The binder covers a mostly helical patch on a Daphnia IRE1-like serine/threonine kinase/endoribonuclease, where nonpolar side chains lie between glutamates, with loops alongside. It is a 78-residue minibinder that makes contact mainly through helices 1 and 3. All structures and binding changes here are computed, with none measured in the lab.

Target sequence: MATNSNVSLSISIDRQKVLGKGAYGIVYEGTWMNRKVAVKRIQIENVENNKGGEEALQELDHPNVVKLYHVESNHDFRIYALEFCQASLDQKFLDDKKPGKYRGLMPPDEEVCLQLAQGMEHIHEKGLIHRDLKPENVLIWVDTTGEKVVMKWADFGLSKQVNPTGSHSISGMRGTHN

Starting binder: MTREQLKKLLEYVKDIFEKRKKKGEFSPVSEEEFEKVRKRFPDVDISDEELRRYINDMLGILYDLSGDRRLLRELKRQ

A model of the two together, with the target as the first chain:
């Protein structure tokens, strides 16, 4: 019965639609369960470093954190279906004439900061640390009308919380406390 | 912390940030600054370490947002 589902259970990748590049590879647009998603792939040999954090990531459920919908593997990759967002915060900061500049609505800066602080609180309450707090890791979610705009932490770089240190960096947003 | 408590915290962090912006220096919250903020939340069950984390995260976010706003204003003046 389950093998005859009308809905695909695997992630479909649109390799023509690149959303970004990172240390772990290319992020594509894709589809999962008839839902548009962002698709991230990580080479299988690199996955063991994040074993426990992946399960915790699937439990994150907050308006200001990108949702992880599904994970699957093939022979070479572990593949993540993530909540699709229209842009990253760094795209808002591009020059007005640059292609790819985000031109949509934005909440006031105070609201952006509040939303991101609330997302970080949720991450910390789940025992996770976000190790890479930069504008590239803040995504701009926009509803289908274009009028509701929500800031979301990307799930990349999350790990289990260890002993916090007093050491902090001032080079932008830092979520680690080692 | 509740959303309302975070709003109040952000008000204090914005004051810290604005004073630092005038100096052009961005560093983690100082002990003096932290103690002033800590006193405003005496009944909130949050450790000093957790409160420092919120303050430094908010400073970092404000710094990133201000950099963009500062640059945009300068470009418009040209």
């Amino acid at each position: 019965m389950a093998t005859n589902s009308n809905v695909s259970l695997s992630i479909s990748i649109d390799r023509q639609k690149v959303l970004g590049k990172g240390a772990y590879g290319i992020v594509y647009e894709g589809t999962w369960m008839n839902r548009k998603v962002a698709v991230k792939r990580i080479q299988i040999e690199n996955v063991e470093n994040n074993k426990g954090g992946e399960e915790a990531l699937q439990e994150l459920d907050h308006p200001n954190v990108v949702k992880l919908y599904h994970v699957e593997s093939n022979h070479d990759f572990r593949i993540y279906a993530l909540e699709f967002c229209q842009a990253s915060l760094d795209q808002k900061f591009l020059d007005d004439k640059k292609p790819g500049k985000y031109r949509g609505l934005m909440p006031p800066d105070e609201e952006v900061c509040l939303q991101l602080a609330q997302g970080m609180e949720h991450i910390h309450e789940k025992g996770l640390i976000h190790r890479d707090l930069k504008p590239e890791n803040v995504l701009i979610w926009v509803d289908t009308t274009g009028e509701k705009v929500v800031m979301k932490w990307a799930d990349f770089g999350l790990s289990k919380q260890v002993n916090p240190t007093g050491s902090h960096s001032i080079s932008g947003m830092r979520g680690t406390h080692n | 912390m509740t959303r309302e408590q975070l709003k109040k915290l952000l008000e204090y962090v914005k004051d810290i940030f604005e004073k630092r912006k005038k100096k052009g220096e961005f560093s983690p919250v100082s002990e003096e600054e932290f103690e002033k903020v800590r006193k405003r939340f005496p009944d909130v069950d949050i450790s000093d370490e957790e409160l420092r984390r919120y303050i430094n995260d908010m400073l970092g976010i404000l710094y990133d947002l201000s950099g963009d706003r500062r640059l945009l204003r300068e470009l418009k003046r040209q």

Each trial makes substitutions in the parent sequence, the best binder so far, and is compared with it.

## Trial 1

Phe26→Tyr changes a loop residue with no steady target contact, and Leu75→Met one that grazes target Asp95. The pair is predicted to be harmless but no help, so the parent stays. Tyr26 only brushes target Met173 and Met75 has no lasting partner, suggesting both are peripheral.

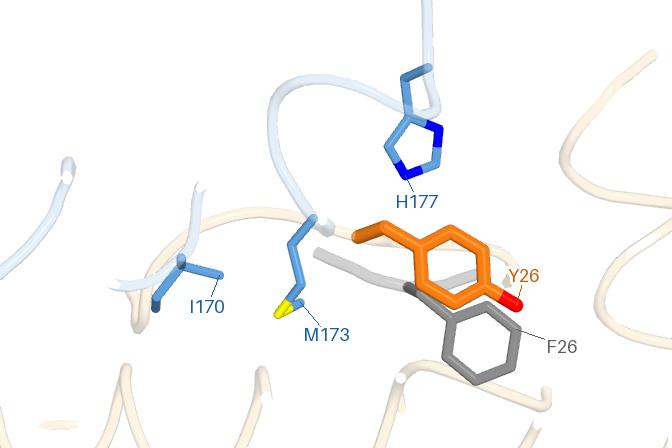
Phe26→Tyr near target Met173, with the old side chain gray, the new one orange and target residues blue. These views use one predicted model apiece and draw its polar contacts as dashes; the text counts only contacts that most of the models share.

## Trial 2

Leu10→Met alters a contact with target Glu110, Cys113 and Leu114, while Ile61→Phe alters one with Cys113 and Leu116. Binding is predicted to be far weaker. The binder cannot be placed reliably, so crowding by the aromatic ring is only a guess.

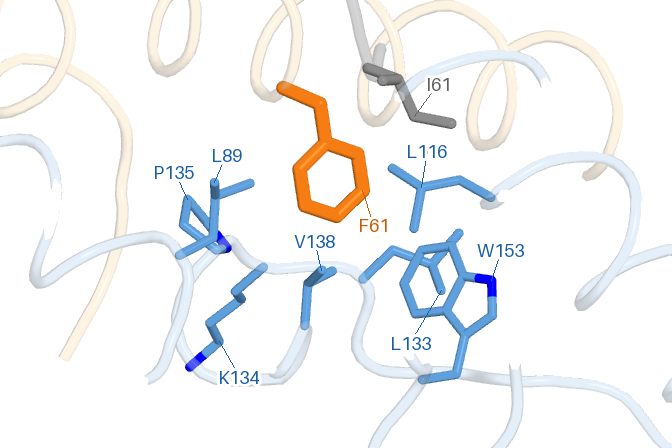
Ile61→Phe with target Leu116, Val138 and Trp153.

## Trial 3

Arg3→Glu and Lys14→Glu reverse two charges in helix 1. Arg3 forms a salt bridge with target Glu111 and a hydrogen bond with Gln118, and Lys14 pairs with Glu110. The change is predicted to destabilize the complex greatly. Glu3 still bonds to Gln118, but both salt bridges vanish, and the acidic surface probably repels the new carboxylates.

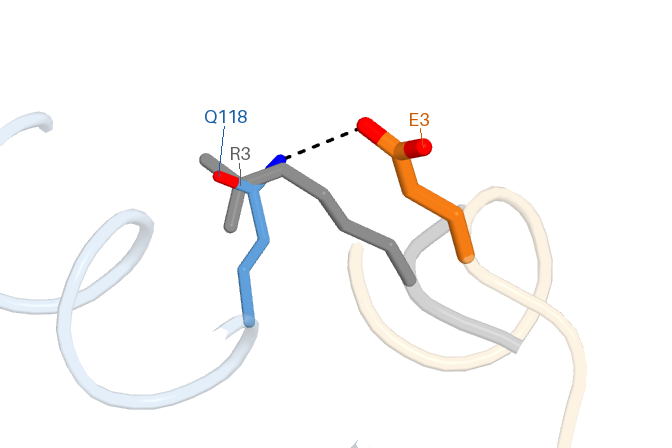
Arg3→Glu beside target Gln118, with the old binder overlaid on the new pose.

## Trial 4

Ser27→Tyr enlarges a loop residue with no steady partner, and Met58→Val shortens a helix 3 side chain resting on target Cys113 and Ala117. This is predicted to be very harmful. No trustworthy arrangement emerges, though valine's short reach and low helix propensity could contribute.

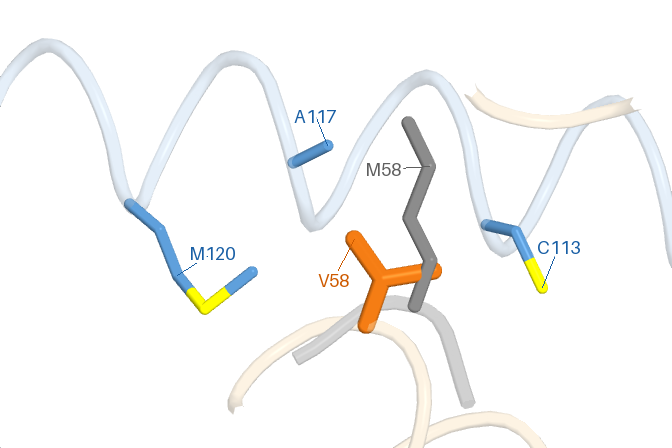
Met58→Val with target Cys113, Ala117 and Met120.

## Trial 5

Arg3→Lys and Lys14→Ile replace the partners of target Glu111 and Glu110. The variant is predicted to bind much more weakly. Lys3 touches Gln118 and Ile14 touches Glu110, but neither forms a salt bridge. Losing these bridges, as in trial 3, is the likely cost.

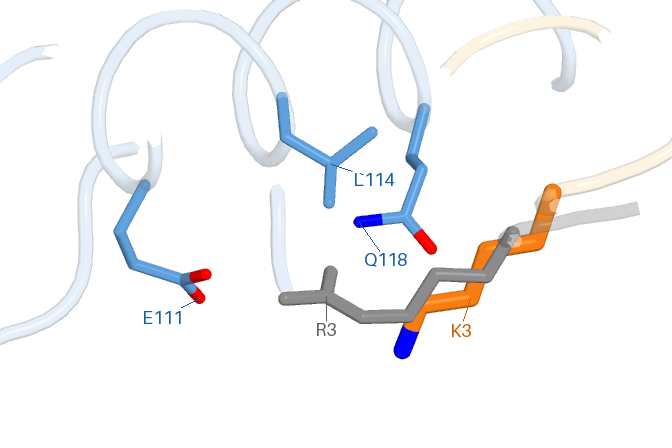
Arg3→Lys with target Glu111, Leu114 and Gln118.

## Trial 6

Phe26→Thr shrinks the free loop residue, and Ile61→Val trims the side chain against target Cys113 and Leu116. Weaker binding is predicted. Thr26 stays free and Val61 keeps both partners, but the binder moves and its Leu10 leaves target Leu114. Valine may fill the space less well.

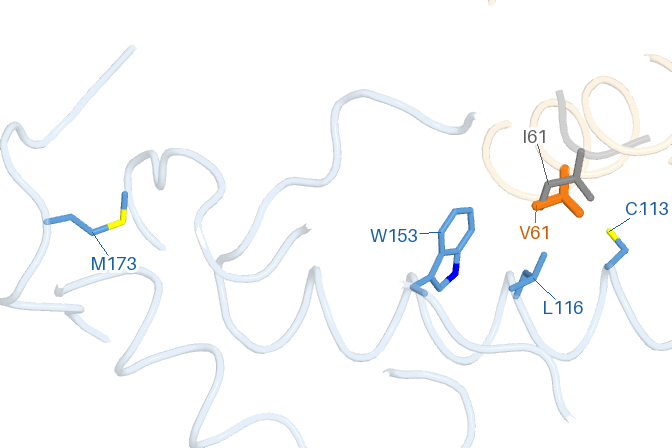
Phe26→Thr's companion substitution, Ile61→Val, with target Cys113, Leu116 and Trp153.

## Trial 7

Arg52→Leu and Asp64→Ile remove two charges from helix 3. Arg52 has no steady partner, while Asp64 lies against target Pro135. The pair is predicted to stabilize the complex greatly, and both are carried forward.

Leu52 makes no lasting contact, but Ile64 meets target Leu133, Lys134 and Pro135, and binder Leu72 also reaches Pro135. A hydrocarbon probably suits this pocket better than a carboxylate, which is costly to strip of water, although neither substitution is tested alone.

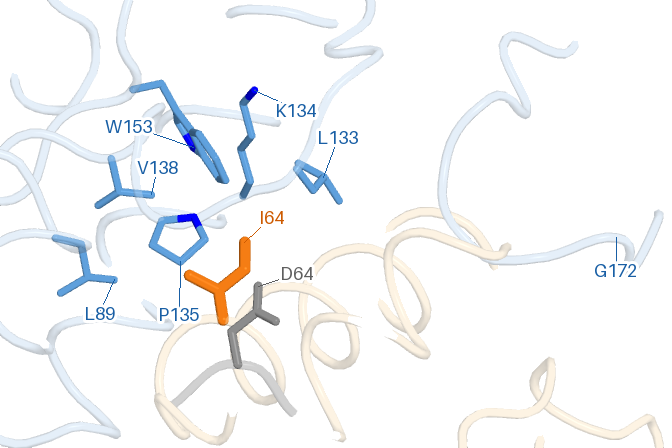
Asp64→Ile with target Leu133, Lys134 and Pro135.

## Trial 8

Phe26→Pro changes the free loop position, and Met58→Lys replaces a contact with target Cys113 and Ala117. The complex is predicted to be far less stable. Pro26 stays free, and Lys58 keeps only Ala117 as the binder shifts. A charge on this nonpolar patch is the likely problem.

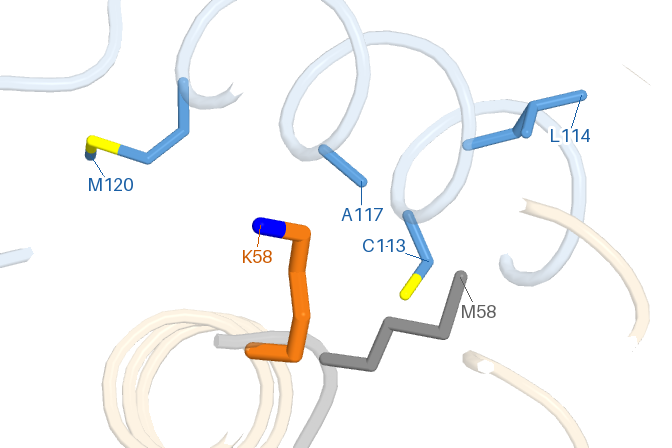
Met58→Lys with target Cys113, Ala117 and Met120.

## Trial 9

Phe26→Pro returns with Tyr54→Lys, where the helix 3 tyrosine leans on target Glu121. The combination is predicted to be neutral and is not kept. Lys54 forms a salt bridge with Glu121, perhaps offsetting binder Met58's lost contacts with target Cys113 and Ala117. Proline's apparent tolerance further implicates Lys58 in trial 8.

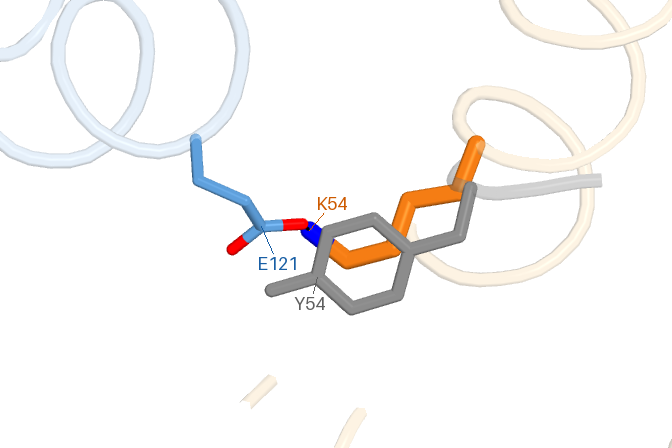
Tyr54→Lys beside target Glu121.

## Trial 10

Lys7→Ile changes a helix 1 contact with target Leu114, and Gly67→Val a loop residue skimming Phe93. Together they are predicted to be strongly harmful. Ile7 retains Leu114, Val67 has no steady partner, and binder Arg3 loses its bonds to target Glu111 and Gln118. Lost positive charge or a strained loop could be responsible.

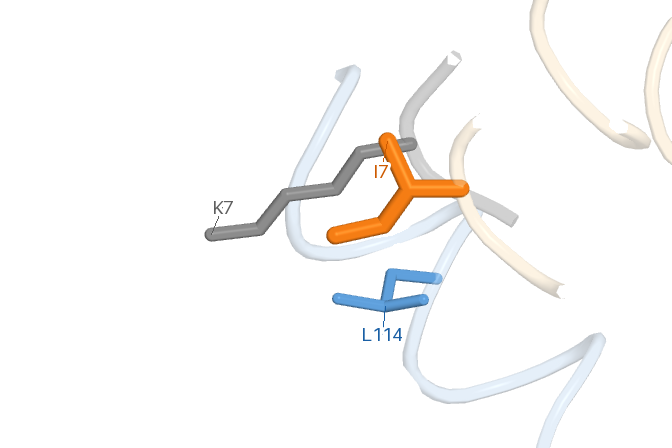
Lys7→Ile against target Leu114.

## Trial 11

Ile64→Gln alters the side chain against target Leu133, Lys134 and Pro135, and Leu75→Asn one that grazes Leu133. Much weaker binding is predicted. Gln64 hydrogen-bonds to the Leu133 backbone and still touches Lys134 and Pro135, but Asn75 is free and binder Leu72 leaves Pro135. One hydrogen bond seemingly cannot replace the nonpolar packing.

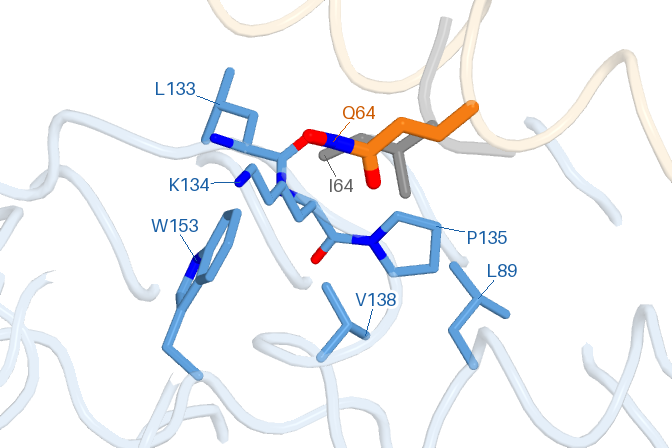
Ile64→Gln with target Leu133, Lys134 and Pro135.

## Trial 12

Leu6→Glu changes a helix 1 contact with target Gln118, and Phe34→Val a helix 2 contact with Met173. This is predicted to destabilize the complex. Glu6 hydrogen-bonds to Gln118 while binder Arg3 stops doing so, and Val34 loses Met173. Either that loss or an acid near target Glu121 may be to blame.

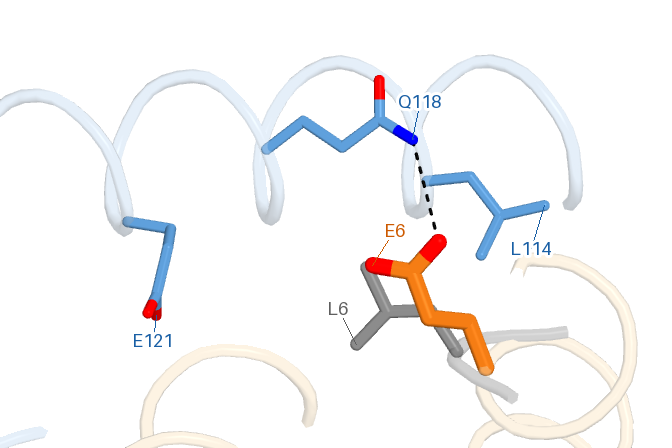
Leu6→Glu with target Leu114, Gln118 and Glu121.

## Trial 13

Glu49→Gln neutralizes a residue skimming target Pro164, Thr165 and Gly166, while Ile64→Phe enlarges the one against Leu133, Lys134 and Pro135. The variant is predicted to bind far more weakly. Gln49 brushes target Gly172, and Phe64 keeps Pro135 but turns toward Leu89 and Phe93. Binder Arg53 and Met58 lose contacts, suggesting the ring displaces helix 3.

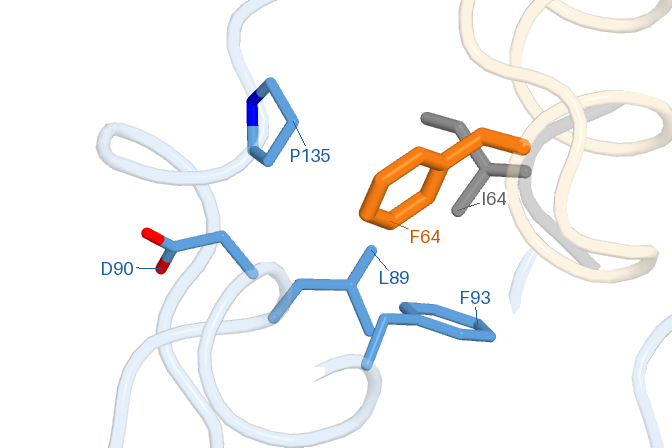
Ile64→Phe with target Leu89, Phe93 and Pro135, with the old binder overlaid on the new pose.

## Trial 14

Phe26→Pro is paired with Glu35→Arg in helix 2, and neither original residue has a steady partner. Predicted binding is essentially unchanged, so the parent stays. Neither replacement engages the target, and new salt bridges from binder Arg69 and Lys76 to target Glu136 and Asp132 bring no evident benefit.

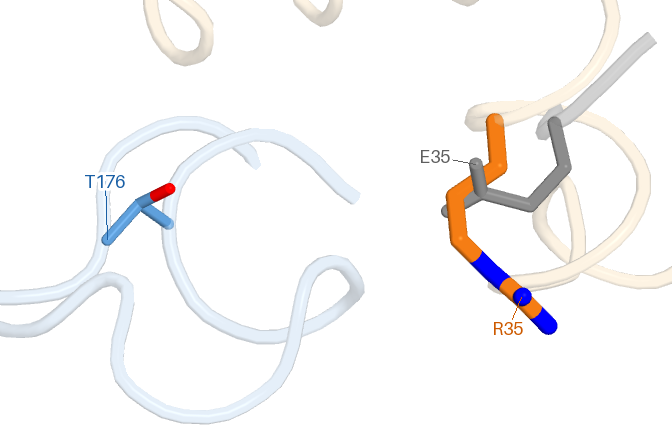
Glu35→Arg near target Thr176.

## Trial 15

Leu6→Lys replaces the contact with target Gln118, and Ile46→Val trims a loop residue away from the interface. The variant is predicted to bind more tightly and becomes the parent.

Lys6 forms a salt bridge with target Glu121, while Val46 stays free. Binder Asp57 gains a hydrogen bond to target His124, and Ile64 reaches Trp153. Charge pairing is the likeliest explanation and fits the opposite result with Glu6, though both trials include a second substitution.

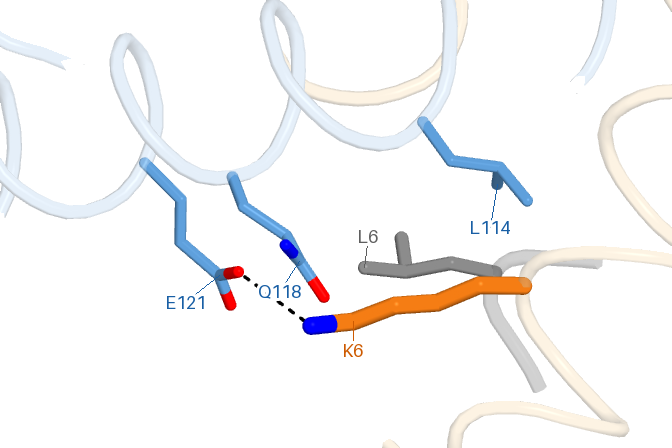
Leu6→Lys with target Leu114, Gln118 and Glu121.

## Trial 16

Met58→Lys replaces a contact with target Cys113, and Leu65→Gln one with Val112 and Cys113. The pair is predicted to be severely harmful. Both keep their partners, and Gln65 adds a hydrogen bond to the target Asp109 backbone, but binder Tyr54 leaves Ala117. Burying polar groups here probably costs more than that bond repays.

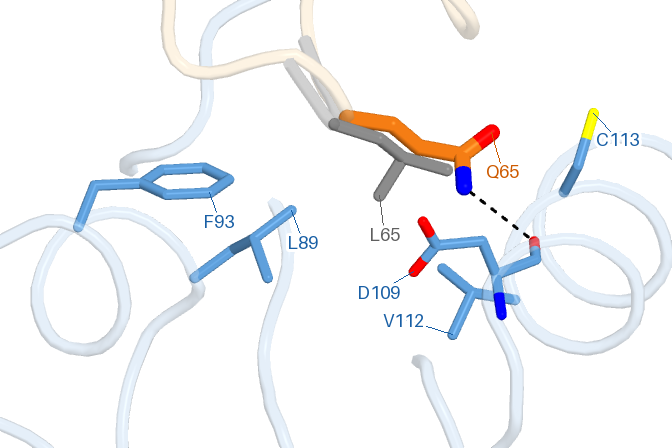
Leu65→Gln with target Asp109, Val112 and Cys113.

## What the predictions favor

The best design comes from trial 15 and carries Leu6→Lys, Ile46→Val, Arg52→Leu and Asp64→Ile. Its interface is confidently modelled, and it is predicted to bind far more tightly than the starting binder.

Final binder: MTREQKKKLLEYVKDIFEKRKKKGEFSPVSEEEFEKVRKRFPDVDVSDEELLRYINDMLGILYILSGDRRLLRELKRQ

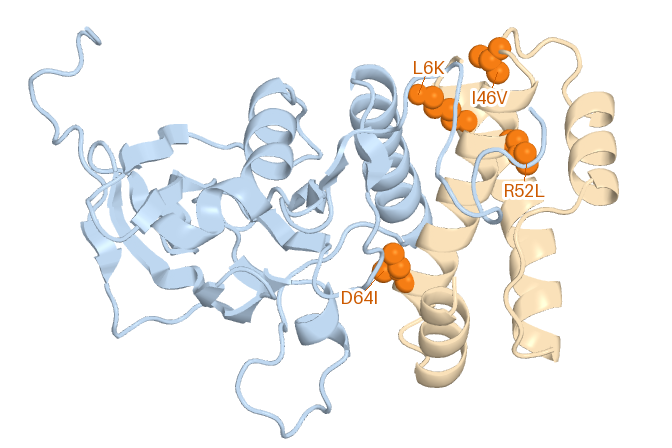
The final complex, with the target pale blue, the binder pale orange and side chains that differ from the start as orange spheres.

The predictions favor a nonpolar center, with binder Leu10, Met58, Ile61, Leu62 and Leu65 around target Cys113, and Ile64 against target Leu133, Lys134, Pro135 and Trp153. Fit appears to matter, since isoleucine fares best of the residues tried at both 61 and 64. At the edges they favor positive charge, with binder Arg3 and Lys6 facing target Glu111 and Glu121, plus a hydrogen bond from Asp57 to target His124. Binder positions 26 and 35 look tolerant.

Because the substitutions come in pairs, each warning is an inference. The predictions argue against acids on the binding face of helix 1, removing its basic residues, aromatic rings at binder positions 61 and 64, smaller side chains at 58 and 61, and polar or charged ones at 58, 64 and 65.